# Nanobody design against a COX assembly mitochondrial protein

This site on the COX assembly mitochondrial protein from Mucoromycota posed a problem of mixed chemistry. Its helices and a short loop presented leucines, valines, a methionine and a phenylalanine beside basic and polar side chains. A binder had to cover an oily surface while accommodating neighbours that are costly to remove from water.

Target sequence: MGKTQQSELSNPFVNRETQQLHALTRAEEEACFKDLKQRALVKCSEAVQDFVKCSQDHNVTVVITCRGKARAMNDCLKQYTTQEELDKLKLAKIERKTEILTARART

Starting nanobody: QVQLQESGGGLVQAGGSLRLSCAASGSIDDFFFLGWYRQAPGKQREFVAISVSIVDLYAGSVKGRFTISRDNAKNTVYLQMNSLEPEDTAVYYCNVDYKDTDYWGQGTQVTVSA

The predicted pose of the binder on its target:
């Protein structure tokens, strides 16, 4: 039994996180995106509430009157809806799925 | 610079469904503020649905029945209208905000018969 230098561990175009991210089904990926959205809304709740109140108070003129609040809300939400943040949620979901499947196999 | 083309309006019976589309043309990298508004004869234009970033808002009268969505790759905004009522009869307008400028479609008529 000998060691060989095969490319199985040295693919320069695929990192480990990218490989792990392909382990989710499309439905699981959508769930991660919904989770990301909910977390961002919580983090930015004040700015979101300011925009919502403005839109209710200015039903006809929301586009013009509430633009500043919409921009402030968008600027906040951008911080928490990056691809990096989404990838963190995907990896966490993969780890949980693996733990569940491993626990089932042990029983 | 941005042209909006609405489609999908028409005549439908109460309880029915319609899906409105609004396609943007021109060189647009990002939409900021997307919305649907409606105006019935003799009434002020009112907001129906607005999407900013990941936040979707609805007028109280349509919440739970209408859904705004978008396909950024196609520069298209949608309004799925379910459980339509005669009171939903109006001209529906698409609106987008791009680089601090509001763009409006020409409107599409939705008529809901009893």
């Amino acid at each position: 039994m000998g060691k060989t230098q095969q490319s199985e561990l040295s693919n320069p175009f695929v990192n480990r996180e990218t490989q792990q991210l392909h382990a989710l089904t499309r439905a699981e990926e959508e769930a991660c995106f919904k989770d990301l959205k909910q977390r961002a809304l919580v983090k930015c709740s004040e700015a979101v509430q300011d925009f919502v109140k403005c839109s209710q108070d200015h039903n006809v003129t929301v586009v013009i009157t509430c633009r500043g609040k919409a921009r402030a809300m968008n600027d906040c939400l951008k911080q928490y809806t990056t691809q990096e943040e989404l990838d963190k949620l995907k990896l966490a979901k993969i780890e949980r799925k693996t733990e569940i499947l491993t626990a089932r196999a042990r029983t | 610079q941005v042209q909006l083309q609405e489609s999908g309006g028409g005549l439908v019976q109460a309880g029915g469904s319609l899906r409105l589309s609004c396609a943007a043309s021109g060189s647009i990298d990002d939409f900021f503020f997307l919305g649907w508004y409606r105006q019935a004869p003799g009434k002020q234009r009112e907001f129906v649905a607005i999407s900013v970033s990941i936040v979707d808002l609805y007028a109280g009268s349509v919440k739970g029945r209408f859904t705004i969505s978008r396909d950024n790759a196609k520069n298209t905004v949608y309004l799925q209208m379910n459980s339509l009522e005669p009171e939903d009869t109006a001209v529906y307008y698409c609106n987008v905000d791009y680089k601090d400028t509001d763009y409006w479609g020409q409107g599409t008529q939705v008529t809901v018969s009893a």

All structures and outcomes were computed rather than measured, with each effect judged from a predicted interface. Numbering runs sequentially along each chain and follows no antibody scheme. Every change was made in the nanobody, and each mutant was built from and compared with the best design so far.

1. Valine 55 to arginine replaced a CDR2 residue that rested against the target's Met73. The mutant was expected to be a weaker binder and was set aside. It had no reliable pose, but a long, charged side chain probably suited this hydrophobic spot poorly.

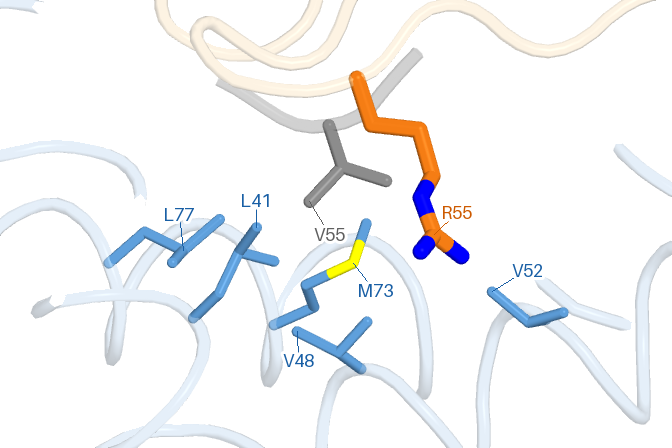
Valine 55 to arginine, with the old side chain gray, the new one orange, and target residues including Val48 and Met73 blue. Throughout, dashed lines are the polar contacts of just the one model drawn; the text goes by what most predictions agree on, which may be fewer bonds.

2. Isoleucine 54 to aspartate altered the neighbouring residue, which touched target Lys37, Leu41 and Leu77. A weaker binder was expected, so isoleucine stayed. The complex could not be modelled with confidence; lost hydrophobic contact may have outweighed any attraction to the lysine.

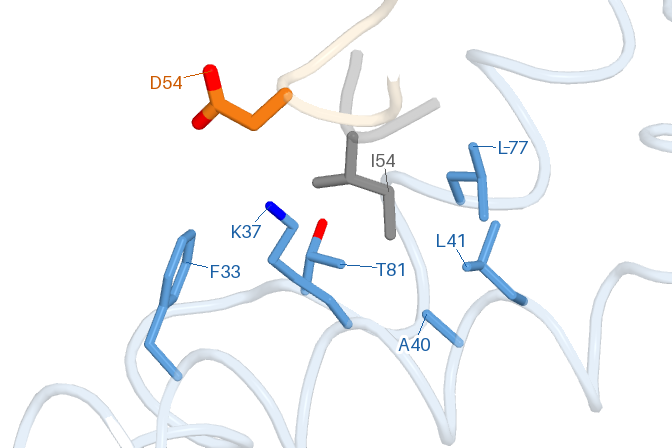
Isoleucine 54 to aspartate, laid onto the earlier pose, with target Lys37, Leu41 and Leu77.

3. Isoleucine 54 to leucine came with aspartate 102 to tryptophan in CDR3. The isoleucine had met target Lys37, Leu41 and Leu77, while the aspartate had touched Val63 and formed a salt bridge with Arg67. Predicted binding was about the same, and neither change was kept. Leucine retained target Lys37 and Leu77, tryptophan retained only Val63, and binder Ser53 gained a hydrogen bond to target Asn74. Gains and losses may have cancelled.

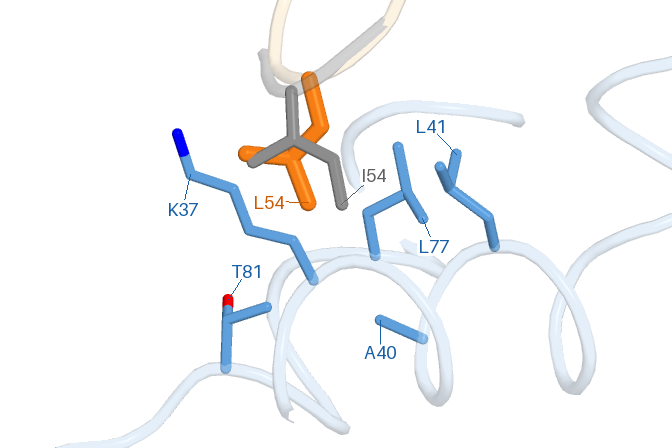
Isoleucine 54 to leucine, with target Lys37, Leu41 and Leu77.

4. Phenylalanine 33 to methionine removed a CDR1 ring that lay against target Phe51, Val63 and Ala70. This mutant was expected to be a stronger binder and became the best design so far. Methionine only grazed target Val63 and Ala70, so the contacts did not explain the gain.

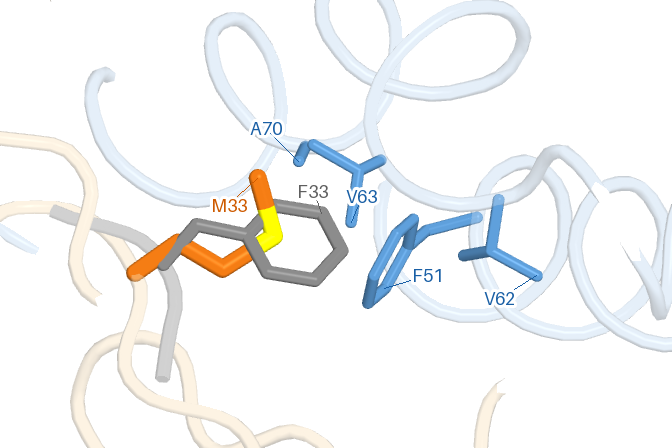
Phenylalanine 33 to methionine, with target Phe51, Val63 and Ala70.

5. Serine 53 to phenylalanine enlarged a CDR2 residue that scarcely reached target Asn74 and Leu77. The prediction was for a stronger binder, and the change was carried forward. The ring lay against target Leu77, Lys78 and Thr81, while binder Phe47 gained a hydrogen bond between its backbone and that of target Asn59. Phenylalanine probably covered surface that serine had left exposed.

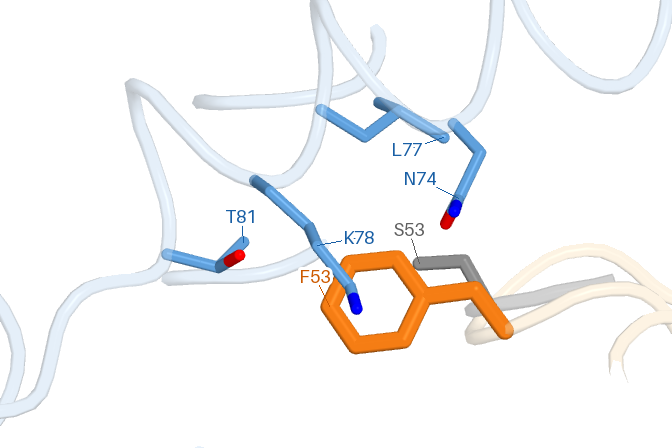
Serine 53 to phenylalanine, with target Leu77, Lys78 and Thr81.

6. Aspartate 97 to threonine changed a CDR3 residue that formed a salt bridge with target Arg67. Expected binding hardly moved, and aspartate stayed. Threonine merely brushed target Val63 and Arg67, but a backbone hydrogen bond gained between binder Asp100 and that arginine may have compensated.

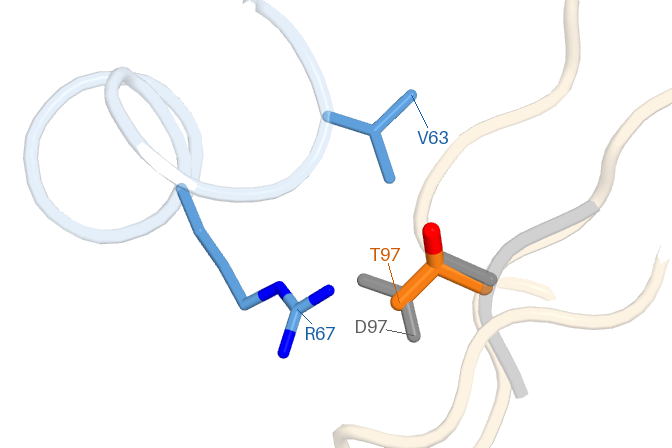
Aspartate 97 to threonine, with target Val63 and Arg67.

7. Aspartate 102 to methionine replaced the acid that touched target Val63 and paired with Arg67. The mutant was expected to be a comparable binder and was not adopted. Methionine met target Val63 and Ile64, apparently trading a charge pair for hydrophobic contact of similar worth.

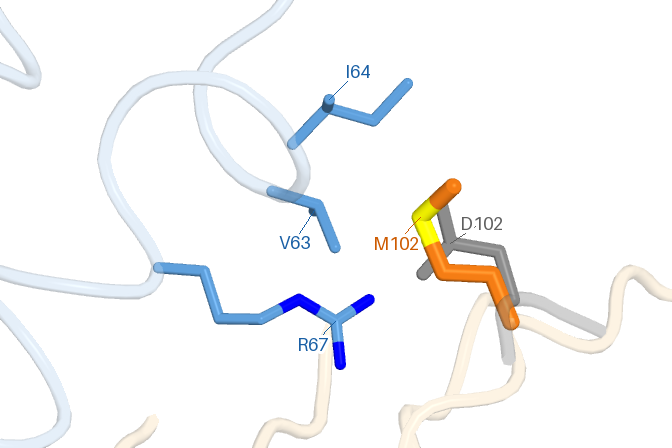
Aspartate 102 to methionine, with target Val63, Ile64 and Arg67.

8. Phenylalanine 53 to glutamate exchanged the ring covering target Leu77, Lys78 and Thr81 for an acid. The result was expected to be a weaker binder, so phenylalanine remained. Glutamate still touched target Leu77 and hydrogen bonded to Thr81, but made no salt bridge with Lys78. One polar contact seemed a poor substitute for the ring's broad face.

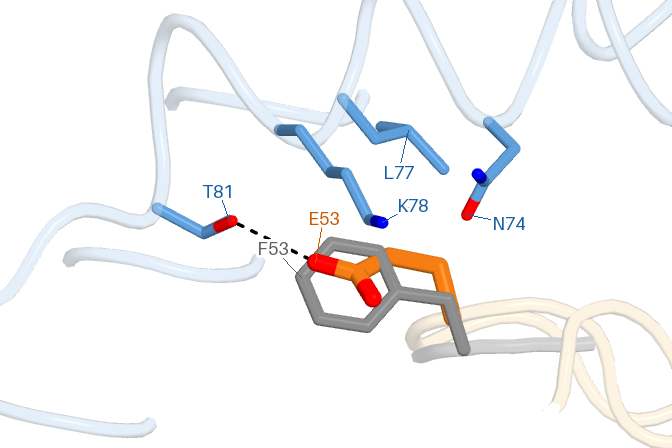
Phenylalanine 53 to glutamate, with target Leu77, Lys78 and Thr81.

9. Isoleucine 54 to valine was combined with aspartate 97 to glutamate. The isoleucine had touched target Lys37 and Leu77, and the aspartate had paired with Arg67. Predicted binding weakened, and both were dropped. Valine met target Lys37 and Leu41 but missed Leu77, while glutamate bridged Arg67 and Arg71. Binder Phe47, Phe53 and Asp102 each lost a contact. Shortening residue 54 may have loosened the fit, though neither change was tested alone.

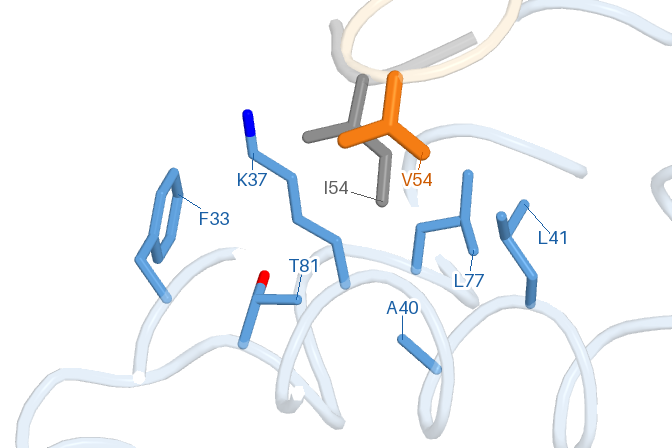
Isoleucine 54 to valine, with target Lys37, Leu41 and Leu77.

10. Aspartate 100 to glutamate lengthened a CDR3 acid that formed salt bridges with target Arg67 and Arg71. A similar binder was expected, and aspartate was retained. Glutamate made only glancing contact with the arginines, suggesting that those bridges contributed little.

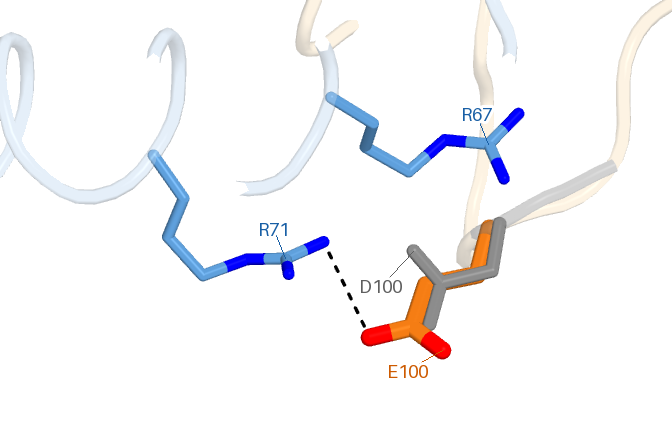
Aspartate 100 to glutamate, with target Arg67 and Arg71.

11. Aspartate 97 to asparagine neutralized another partner of target Arg67. With predicted binding essentially unchanged, the mutant was left behind. Asparagine hydrogen bonded to target Arg71. Binder Met33 and Tyr37 picked up target Phe51 and Val62 respectively, while binder Asp102 lost target Val63. The charge at position 97 appeared dispensable.

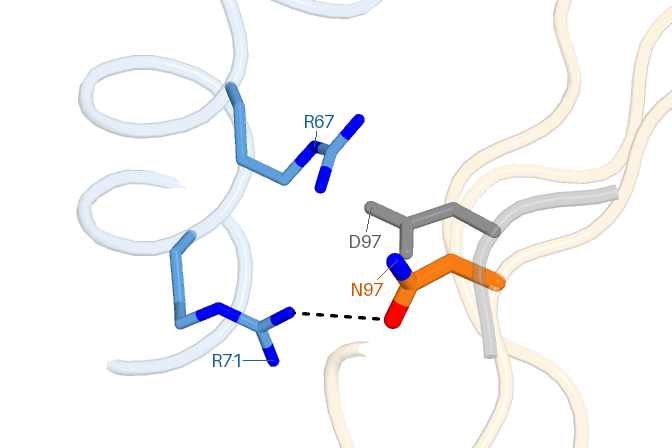
Aspartate 97 to asparagine, with target Arg67 and Arg71.

12. Isoleucine 54 to glutamine put an amide where hydrocarbon had met target Lys37 and Leu77. Expected to be a weaker binder, this mutant was discarded. Glutamine touched target Lys37 and Leu41 and hydrogen bonded to Gln38, and the pose shifted. Binder Asp30 and Phe31 found new partners, but binder Phe32 lost target Ala70, Arg71 and Asn74. Isoleucine had probably helped hold the nanobody in register.

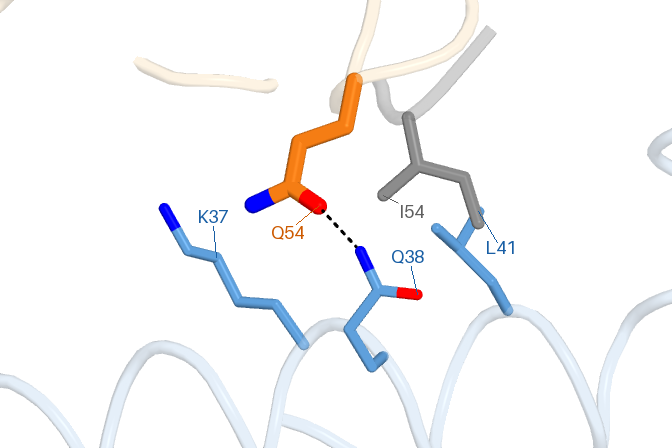
Isoleucine 54 to glutamine, with the old binder laid onto the new pose beside target Lys37, Gln38 and Leu41.

13. Aspartate 100 to arginine reversed the charge paired with target Arg67 and Arg71. The mutant was expected to bind about as well and was not kept. The new arginine sat near the like charge of target Arg71, where water may have screened the repulsion.

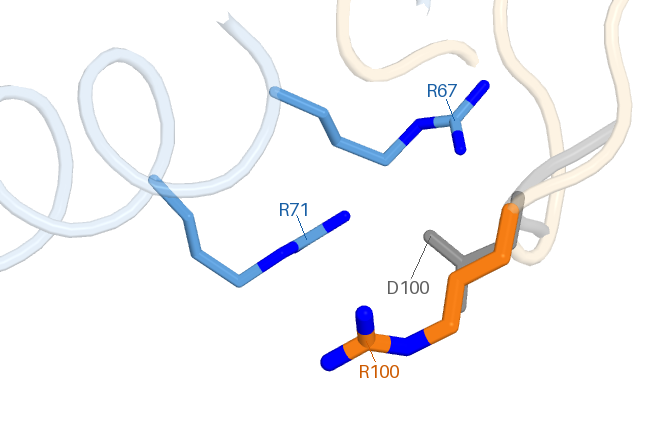
Aspartate 100 to arginine, with target Arg67 and Arg71.

14. Valine 55 to glutamate accompanied aspartate 102 to tyrosine. The valine had rested on target Met73, and the aspartate had engaged Val63 and Arg67. A far weaker binder was expected, and both changes were rejected. No dependable pose emerged. Charge at position 55 was the likelier cause, given the arginine result there and the earlier tolerance at 102, but the effects were not separated.

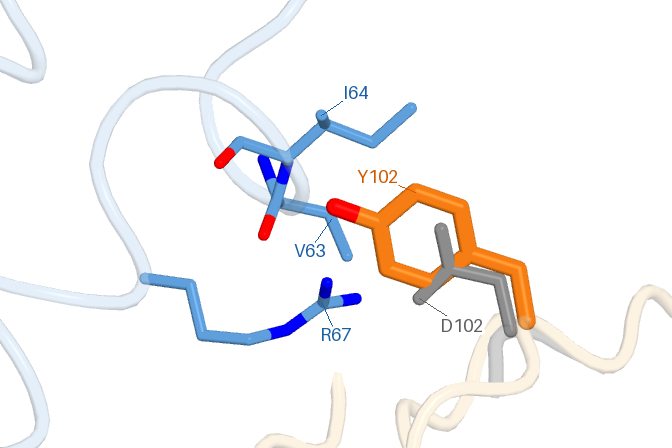
Aspartate 102 to tyrosine, laid onto the earlier pose, with target Val63, Ile64 and Arg67.

15. Phenylalanine 32 to leucine in CDR1 was paired with leucine 57 to threonine in CDR2. The ring had touched target Ala70, Arg71 and Asn74, and the old leucine had touched target Phe51 and Val52. This pair was expected to make a stronger binder, which became the best design so far. Binder Leu32 kept the ring's partners, while Thr57 lay against target Phe51 and Ser55 and hydrogen bonded to Ser55 and Gln56. Binder Phe47 and Val55 reached target Ser55 and Val48 respectively, and binder Tyr58 gained a backbone hydrogen bond to target Gln56. Closer seating may explain the gain, but neither change could be credited alone.

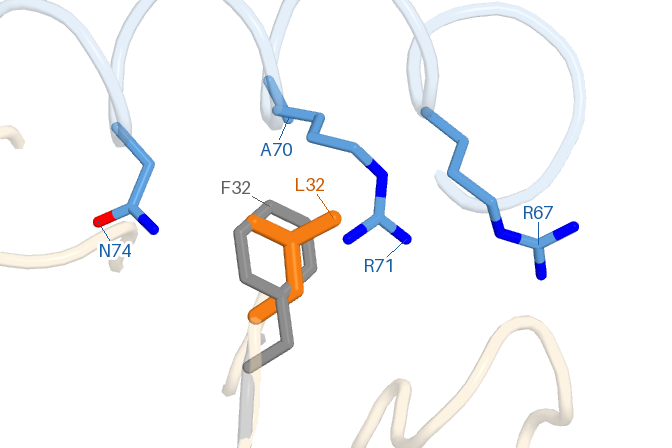
Phenylalanine 32 to leucine, with target Ala70, Arg71 and Asn74.

16. Isoleucine 50 to leucine and phenylalanine 53 to tyrosine altered two CDR2 residues, the first touching target Val62 and the second Leu77, Lys78 and Thr81. Expected binding stayed about level, and neither was adopted. Leucine added target Phe51, and tyrosine added a hydrogen bond to Thr81. Both preserved the existing packing, which probably mattered more than the additions.

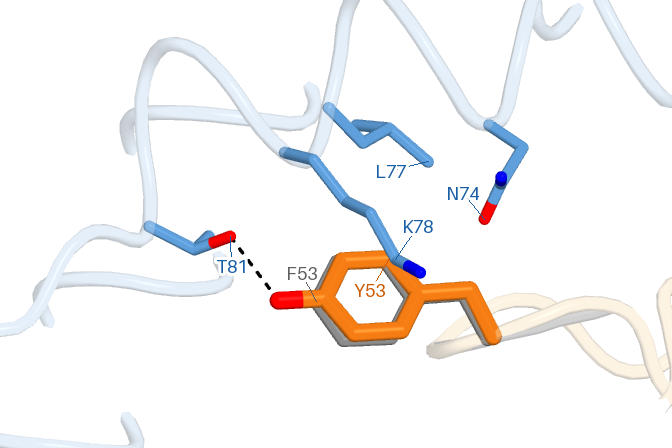
Phenylalanine 53 to tyrosine, with target Leu77, Lys78 and Thr81.

17. Aspartate 97 to glutamine replaced the acid lying against and paired with target Arg67. The prediction was for an equivalent binder, so aspartate stayed. Glutamine hydrogen bonded to target Arg67 and the backbone of Val63, while binder Asp100 exchanged its bridge to that arginine for a backbone hydrogen bond. Neutral contacts seemed to serve as well here.

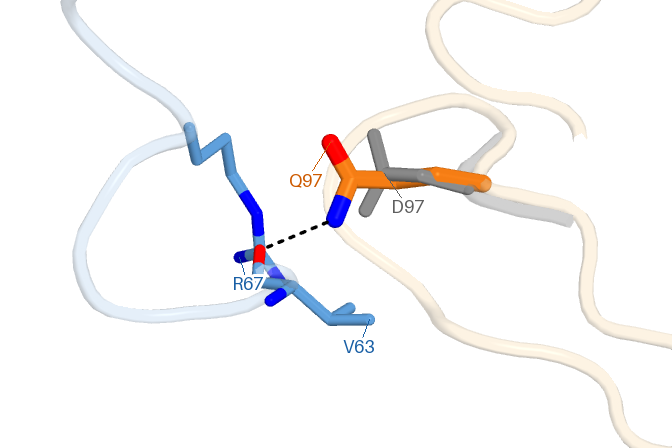
Aspartate 97 to glutamine, with target Val63 and Arg67.

18. Aspartate 29 to serine in CDR1 came with threonine 57 to isoleucine. The aspartate had skimmed target Lys78, and the threonine had engaged Phe51, Ser55 and Gln56. Little difference in binding was expected, and neither change was kept. Serine made no lasting contact, isoleucine touched only target Phe51, and binder Val55 and Tyr58 lost their recently gained contacts. The threonine's hydrogen bonds therefore seemed inessential, unless the serine masked their loss.

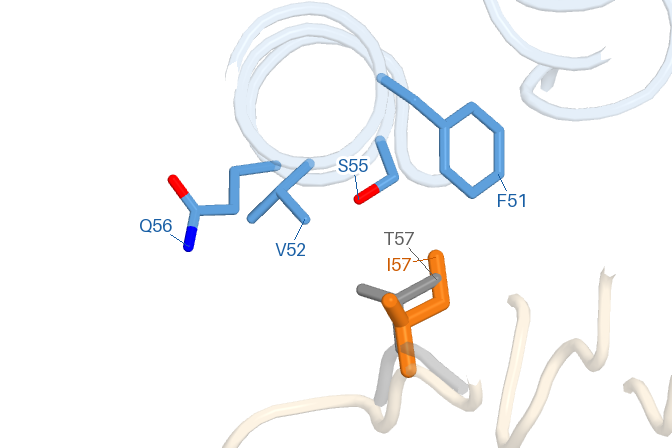
Threonine 57 to isoleucine, with target Phe51, Ser55 and Gln56.

The best design overall was mutant 15, which carried phenylalanine 32 to leucine, phenylalanine 33 to methionine, serine 53 to phenylalanine and leucine 57 to threonine. Its interface was modelled with confidence, and it was expected to be a far stronger binder than the starting nanobody.

Final sequence: QVQLQESGGGLVQAGGSLRLSCAASGSIDDFLMLGWYRQAPGKQREFVAISVFIVDTYAGSVKGRFTISRDNAKNTVYLQMNSLEPEDTAVYYCNVDYKDTDYWGQGTQVTVSA

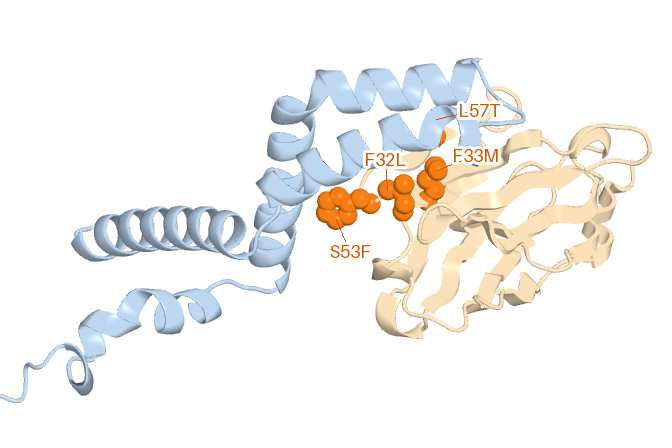
The final complex, with the target pale blue, the binder pale orange, and side chains that differ from the start as orange spheres.

The predictions favored an interface carried by hydrophobic residues in CDR2. They preferred an aromatic ring at binder position 53 over target Leu77, Lys78 and Thr81, isoleucine or probably leucine at 54 beside target Lys37 and Leu77, and valine at 55 against target Val48 and Met73. They also favored methionine at 33, which finally lay against target Phe51, Val63, Arg67 and Ala70, and leucine at 32 together with threonine at 57, although isoleucine appeared acceptable at 57.

The binder's acids at 97, 100 and 102 faced the target's arginines, yet each could be replaced singly with little predicted effect. What the predictions argued against was charge at binder positions 53 to 55, or a polar and possibly a shorter side chain at 54, even where a nearby target lysine made an acid look tempting.